Interviewer: This site puts acidic side chains right beside greasy ones on a largely helical surface, so a binder has to accommodate both charge and hydrocarbon. The target is the HigA family addiction module antidote protein from Pelistega suis, or possibly one domain of it, and the binder is a nanobody.

Target sequence: MLMHNPPPPCDILREDVLPGLNMTVTEFARHLGYSREAMSRTLHGRTPITAQMAWRLEQAGISTAEMWLNLQMKYDLWQLKYQKSDVNIQPIKMLELA

Starting nanobody: QVQLVESGGGLVQAGDSLRLSCAASGLTSRISRMGWFRQAPGREREFVASIIVILDLKYGTDSVKGRFAISRDNAKNTMYLQMNSLKPEDTAVYYCAAPLRSRGASKYSYWGQGTQVTVSS

The predicted pose of the binder on its target:
């Protein structure tokens, strides 16, 4: 199901989770086994939350991996739906068999 | 833009339970986090518990762990604080709060008017 204008999950991490844990980016990155720089890229939306990061978030007790991947997927789909694409895809007509 | 209204306070005996409610109205789709704070006479306001709405991720201060539980009914835009095993030191005005949704905004900007909880020994 497509969420209406969902927030990017990186914003939730940066604006809600980190302050709620009272952790710096450096401390958070170290806990999850990332460099500060890699964590910063994700927190600022330059890289998506990957399956590996979502798994590590769950291991740290920060929601579930499925929740994080679902949020990222819904955000990405919303962005694609409301961005004008330079590629026009038409339905494949071979599905008339049913 | 957001209005918060607490209810459920009262006078109870030590060991009793109370459930506080915080009803949110207005632009509630912008509420990412909600929190409970309390302020006893002559003391500074202190954090009690919070919930990150979309994650259902909950935090509480050490002094209330195991006794207080925070929850939210998304359909009603209402946050609850279930307070069990109340002690006289829990006596305070309890406030619900939510941050202003903007960049770098960890500060709670919207506040309710508070509800009094008094626990007699």
């Amino acid at each position: 199901m497509l969420m209406h204008n969902p927030p990017p999950p990186c914003d939730i991490l940066r604006e809600d989770v980190l302050p709620g844990l009272n952790m710096t980016v450096t401390e958070f990155a170290r806990h999850l086994g990332y460099s500060r720089e890699a964590m910063s890229r994700t927190l600022h939306g330059r890289t998506p939350i990957t399956a590996q990061m979502a798994w590590r978030l769950e291991q740290a007790g920060i929601s579930t991996a499925e929740m994080w991947l679902n949020l990222q997927m819904k955000y990405d789909l919303w962005q694609l739906k409301y961005q004008k694409s330079d590629v026009n895809i038409q339905p494949i007509k071979m599905l008339e068999l049913a | 833009q957001v209005q918060l209204v607490e209810s459920g306070g009262g006078l109870v005996q030590a060991g009793d339970s109370l459930r506080l409610s915080c009803a949110a109205s207005g632009l509630t789709s912008r509420i990412s986090r909600m929190g409970w704070f309390r302020q006893a006479p002559g003391r500074e306001r202190e954090f009690v518990a919070s919930i990150i709405v979309i994650l259902d991720l909950k935090y509480g201060t050490d002094s209330v762990k195991g006794r207080f539980a925070i929850s939210r009914d998304n359909a009603k835009n209402t946050m609850y604080l279930q307070m069990n095993s109340l002690k006289p030191e829990d006596t305070a005005v309890y406030y619900c709060a939510a941050p202003l949704r903007s960049r770098g905004a960890s500060k709670y900007s919207y506040w309710g008017q508070g509800t009094q909880v008094t626990v007699s020994s």

How do the two meet?

Designer: The nanobody's CDR2 loop lies against the target's Ile12, Val17, Leu21, Ile62 and Trp68, while CDR1 meets the target's Glu15 and Asp16 and CDR3 reaches its Pro19. Numbering is sequential along each chain, not an antibody scheme. All structures and binding changes here are computed, and none is measured in a lab.

Interviewer: Each candidate edits the baseline, meaning the best nanobody so far. What does Tyr59Gly/Ser102Ala/Gly104Glu do?

Designer: Tyr59 in CDR2 rests on the target's Gly20 and Leu21, and the two CDR3 residues graze its Glu15. Predicted affinity falls, with no reliable pose. Losing the ring could cost packing, and the added acid could repel Glu15, but these effects can't be separated.

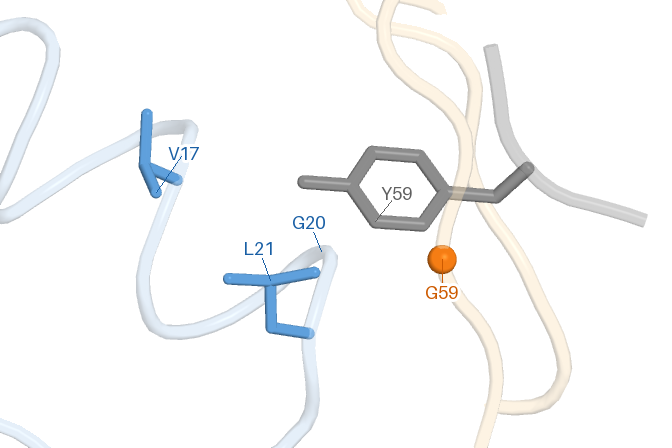
Tyr59Gly near target Val17, Gly20 and Leu21, with the old side chain gray, the new one orange and target residues blue. In every panel, a dashed line is a polar contact in that particular model; the discussion ignores those that don't recur across predictions.

Interviewer: And Ile52Met?

Designer: Ile52 in CDR2 packs against the target's Asp16 and Val17. Computed binding goes down, and the nanobody has no convincing placement. In these surroundings, a flexible methionine may fit less well than a compact, branched isoleucine.

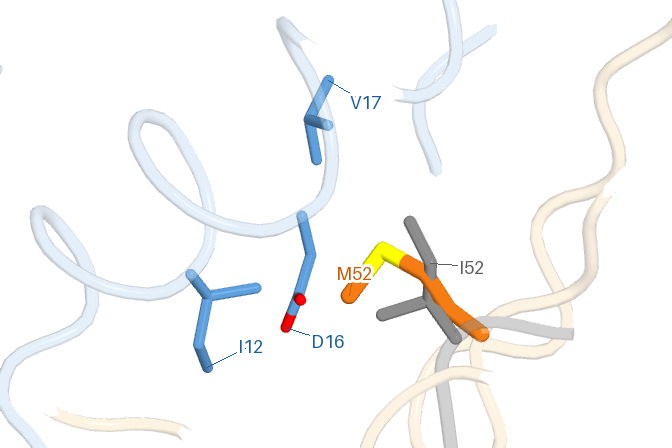
Ile52Met with target Ile12, Asp16 and Val17.

Interviewer: What about Leu57Ile?

Designer: Leu57, also in CDR2, touches Ile62 in a target loop. This candidate outperforms in silico and becomes the baseline. Ile57 has the same partner, so the contacts don't explain the gain. Branching nearer the backbone might steady the loop.

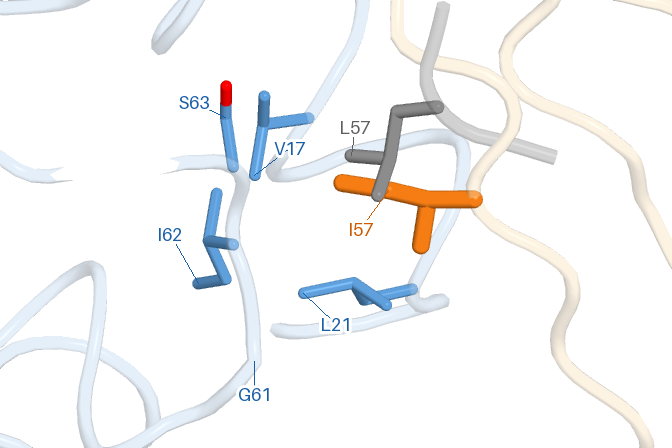
Leu57Ile beside target Val17, Leu21, Gly61, Ile62 and Ser63.

Interviewer: How does Ile54Phe fare?

Designer: Ile54 in CDR2 leans on the target's Ile12. Predicted binding is much weaker, and no dependable pose emerges. The ring is still hydrophobic, but this version of the interface may be unable to accommodate its bulk.

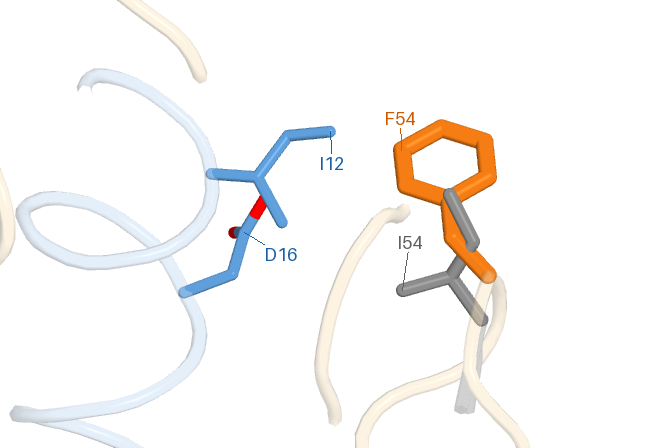
Ile54Phe with target Ile12 and Asp16.

Interviewer: What happens with Tyr108Phe?

Designer: Tyr108 in CDR3 only brushes the target's Pro19. Predicted affinity falls sharply, leaving the pose uncertain. Only a hydroxyl is removed, so I infer that it matters, though such a light contact doesn't show why.

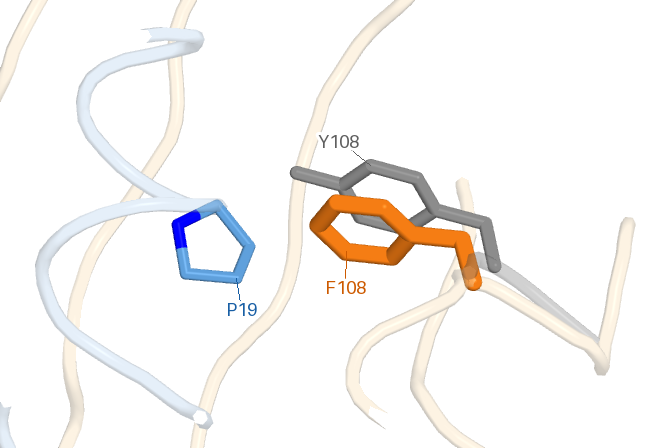
Tyr108Phe next to target Pro19.

Interviewer: Take Tyr59Trp/Arg103Asn/Ala105Ile. What do those positions touch?

Designer: Tyr59 lies on the target's Leu21. In CDR3, Arg103 forms a salt bridge with target Asp11, and the Ala105 backbone hydrogen-bonds to target Glu15. The candidate underperforms in silico and lacks a trustworthy pose. Asparagine can't keep the salt bridge, and either larger side chain could crowd its neighbors, so no single cause stands out.

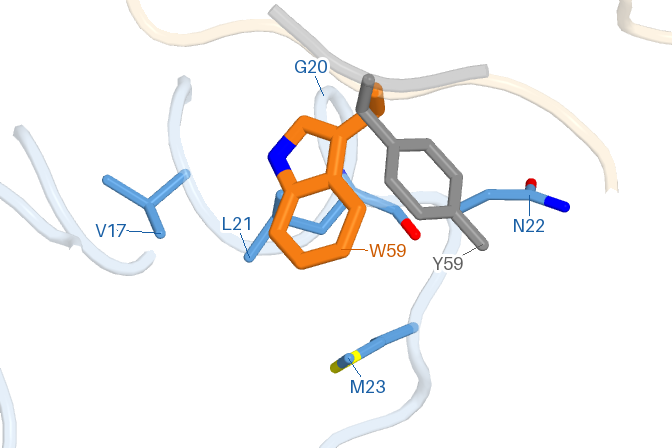
Tyr59Trp laid onto the baseline's pose, with target Val17, Gly20, Leu21, Asn22 and Met23.

Interviewer: And Ser50Asp?

Designer: Ser50 in CDR2 sits against the target's Gly20 and hydrogen-bonds to its backbone. Computed binding goes down, without a settled pose. Serine can donate a hydrogen bond to a backbone carbonyl, whereas charged aspartate can't and is probably costly to bury.

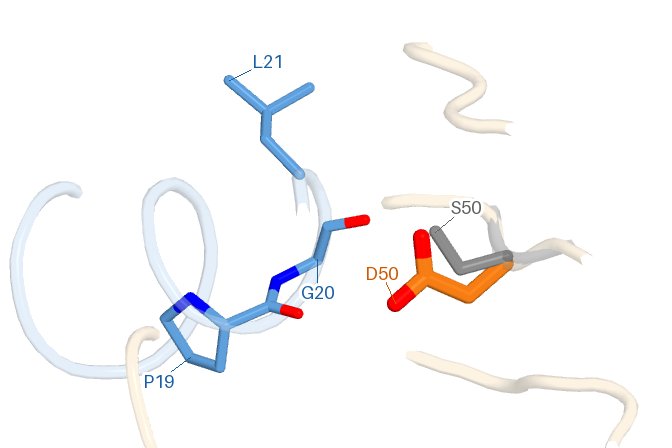
Ser50Asp placed on the baseline's pose, near target Pro19, Gly20 and Leu21.

Interviewer: What does Arg33Gly do?

Designer: Arg33 in CDR1 forms a salt bridge with the target's Asp16, hydrogen-bonds to the Glu15 backbone, and packs against Asp16 and Pro19. Predicted affinity rises, and the edit is carried forward. Gly33 makes no lasting contact, and the nanobody's Ser32 loses its hydrogen bond to Asp16. However, Ile52 now reaches target Leu21, and Tyr108 hydrogen-bonds to the Pro19 backbone. Removing the long arginine may let the rest of the surface seat better.

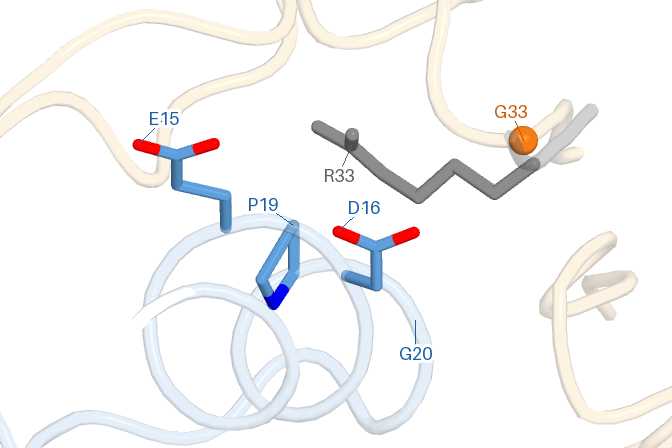
Arg33Gly with target Glu15, Asp16, Pro19 and Gly20.

Interviewer: How about Ile52Met/Tyr59Asn/Lys107Arg?

Designer: Ile52 now contacts the target's Asp16, Val17, Gly20 and Leu21. Tyr59 shares Leu21, and Lys107 in CDR3 has no regular partner. Predicted binding is far weaker, with no credible pose. Disturbed packing around Leu21 is plausible, but this candidate can't tell us which edit is responsible.

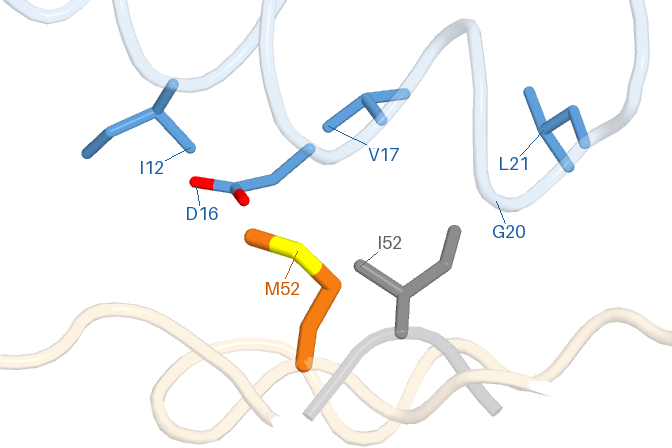
Ile52Met among target Ile12, Asp16, Val17, Gly20 and Leu21.

Interviewer: And Gly33Val/Ile54Phe/Pro99Ala?

Designer: Gly33 stays clear of the target, Ile54 touches its Ile12 and Asp16, and Pro99 in CDR3 rests on its Pro19. Computed binding goes up, so all three edits enter the baseline. Val33 packs against target Pro19 and Gly20, Phe54 keeps Ile12, and Ala99 has no persistent contact. The nanobody's Ser102 gains a backbone hydrogen bond to Glu15, while Ile52 lets go of Leu21. Valine may take over the packing that proline gives up, though no edit can be credited individually. Phe54, so costly earlier, appears acceptable in this new setting.

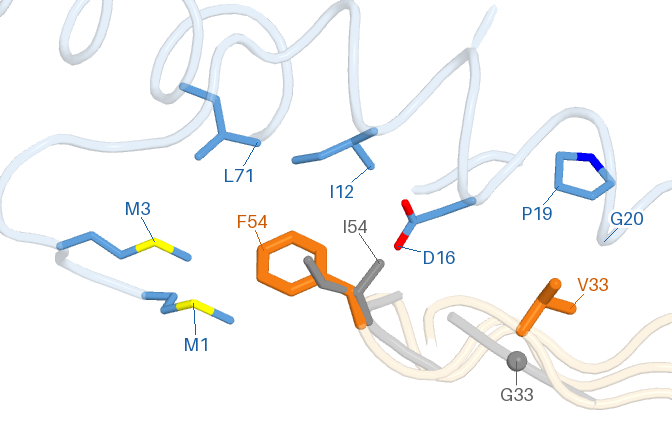
Ile54Phe and Gly33Val, with target residues including Ile12, Asp16, Pro19, Gly20 and Leu71.

Interviewer: What does Lys107Arg do by itself?

Designer: Lys107 has no stable contact with the target. Predicted affinity is about the same, and the baseline stays. Arg107 finds no partner either, although the nanobody's Ile52 picks up target Val17 and its Leu55 picks up Ile12. Exchanging positive side chains away from the interface probably matters little.

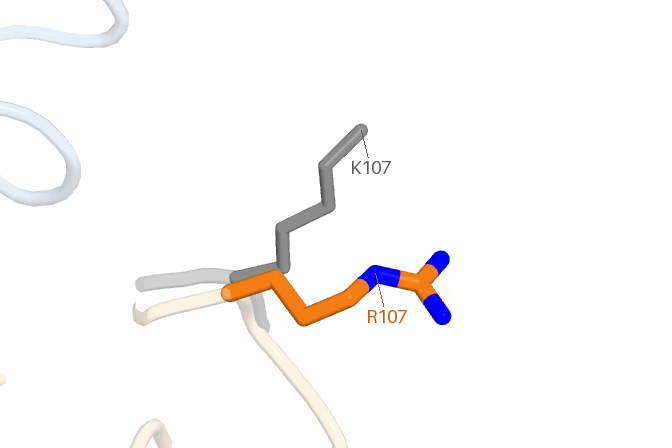
Lys107Arg, with no target residue close enough to draw.

Interviewer: And Val33Ile?

Designer: Val33 sits against the target's Pro19 and Gly20. The candidate underperforms in silico by a wide margin. Ile33 keeps those contacts and adds Asp16, Ile52 gains Val17 and Leu21, and Gly104 makes a backbone hydrogen bond to Glu15. But the nanobody's Ser32 loses its Glu15 backbone hydrogen bond and its Asp16 packing, and Ser50 no longer packs against Gly20. The extra carbon may pry these serines away, which would fit the earlier hint that space here is limited.

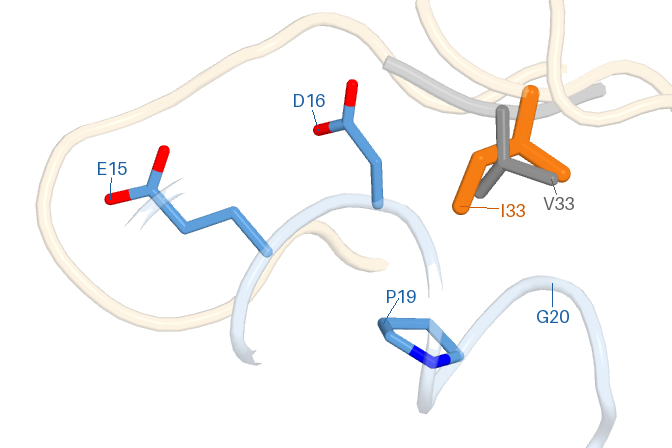
Val33Ile beside target Glu15, Asp16, Pro19 and Gly20.

Interviewer: How does Ile52Met fare on this baseline?

Designer: Here Ile52 touches the target's Asp16 and Gly20. Predicted binding is stronger, and the edit is kept. Met52 spans Asp16, Val17, Gly20 and Leu21, and the nanobody's Leu55 gains Ile12, while Ser32 slips off Asp16 and Val33 off Gly20. This same edit lowered computed binding in the starting design. The intervening changes may have left a space that a longer, flexible chain fills better.

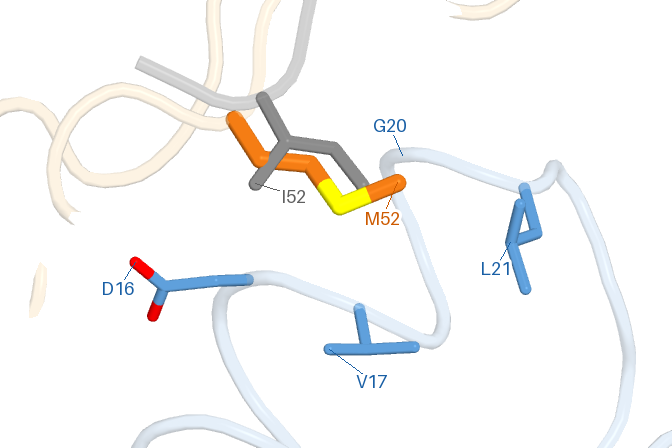
Ile52Met against target Asp16, Val17, Gly20 and Leu21.

Interviewer: With Met52 in place, what about Lys107Arg?

Designer: Lys107 still doesn't engage the target. Computed binding is essentially unchanged, so lysine remains. Arginine makes no consistent contact either, which again suggests that these two are interchangeable here.

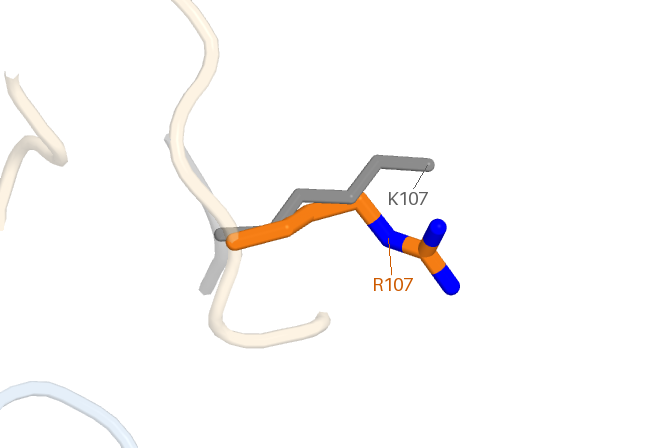
Lys107Arg, with no target residue within drawing range.

Interviewer: What happens with Tyr59Asn alone?

Designer: Tyr59 packs against the target's Leu21. Predicted affinity falls steeply, and the complex has no well-defined pose. A short polar amide probably can't cover leucine as the ring does. This edit could also account for much of the loss with Ile52Met/Tyr59Asn/Lys107Arg, although that baseline is different.

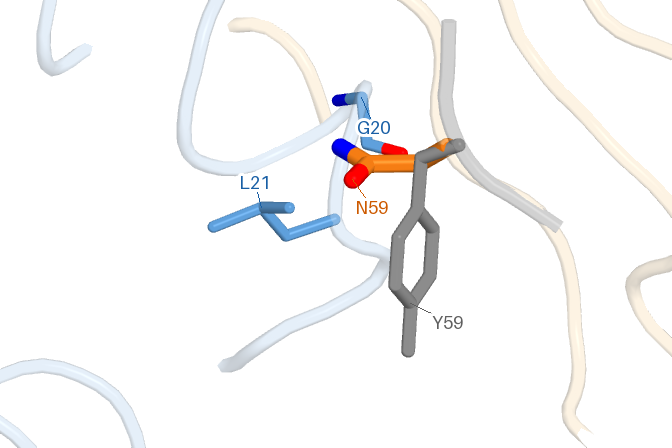
Tyr59Asn overlaid on the baseline's pose, near target Gly20 and Leu21.

Interviewer: And Tyr59Asn/Lys107Arg/Tyr108Glu?

Designer: Tyr59 covers the target's Leu21 and Lys107 is free, while Tyr108 both packs against target Pro19 and hydrogen-bonds to its backbone. Predicted binding is much weaker, with no reliable placement. Glutamate offers neither a ring nor a hydroxyl donor, but Tyr59Asn already causes a large loss alone, so the glutamate's share is unknown.

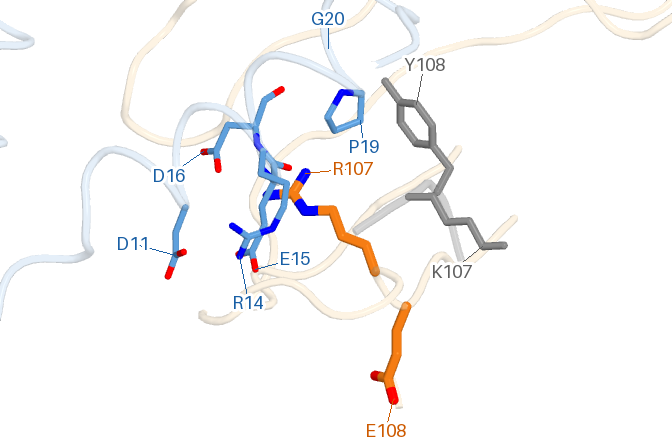
Tyr108Glu and Lys107Arg laid onto the baseline's pose, with target Asp11, Arg14, Glu15, Asp16, Pro19 and Gly20.

Interviewer: What about Asp56Asn?

Designer: Asp56 lies in CDR2 but has no sustained contact with the target. Predicted affinity holds about level, and the baseline is retained. Asn56 also stays out of contact, so the charge seems to matter little at this position.

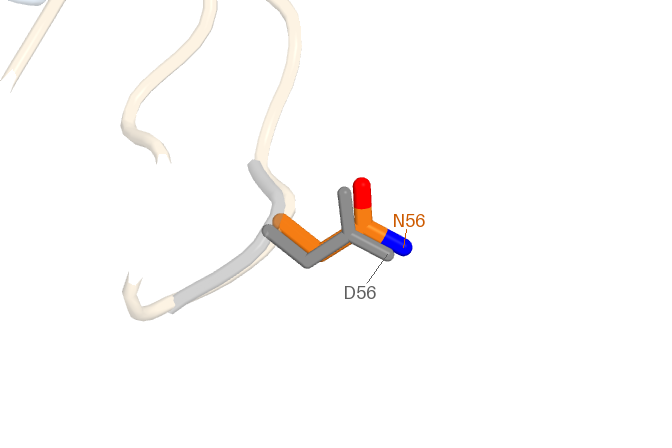
Asp56Asn, with no target residue near enough to show.

Interviewer: Which design comes out best overall?

Designer: The one carrying Arg33Val/Ile52Met/Ile54Phe/Leu57Ile/Pro99Ala relative to the start. Its predicted binding is far stronger, though the modelled interface is only moderately confident.

Final nanobody: QVQLVESGGGLVQAGDSLRLSCAASGLTSRISVMGWFRQAPGREREFVASIMVFLDIKYGTDSVKGRFAISRDNAKNTMYLQMNSLKPEDTAVYYCAAALRSRGASKYSYWGQGTQVTVSS

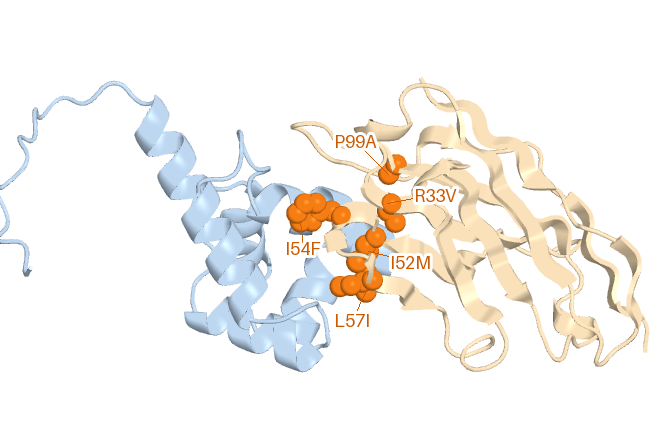
The whole final complex, with the target pale blue, the binder pale orange and side chains that differ from the start as orange spheres.

Interviewer: So what does this target want from a binder?

Designer: The predictions favor a hydrophobic CDR2 face. Met52 spans the target's Asp16, Val17, Gly20 and Leu21, and Phe54 meets its Ile12 and Leu71. Leu55 packs against target Ile12, Met67 and Trp68, Ile57 against Ile62 and Ser63, and Tyr59 against Leu21. Framework Phe47 adds contact with target Asn22. Met52 and Phe54 depend on their surroundings, since each lowers predicted affinity in an earlier setting.

Around that face, the predictions favor well-placed hydrogen bonds. The nanobody's Ser32, Ser50 and Tyr108 bond to the target backbone at Glu15, Gly20 and Pro19 respectively, and its Ser102 backbone bonds to Glu15. In CDR3, Arg101 and Arg103 pair with target Asp16 and Asp11, though neither is tested alone. Position 33 seems to need something compact, such as valine against target Pro19.

The predictions argue against arginine or isoleucine at binder position 33, aspartate at 50, trading Tyr59 for a small polar residue, and removing the Tyr108 hydroxyl. Conservative swaps at 56 and 107 make little difference. Extra contacts, even a salt bridge, appear to help only when the neighboring residues can still sit well against the target.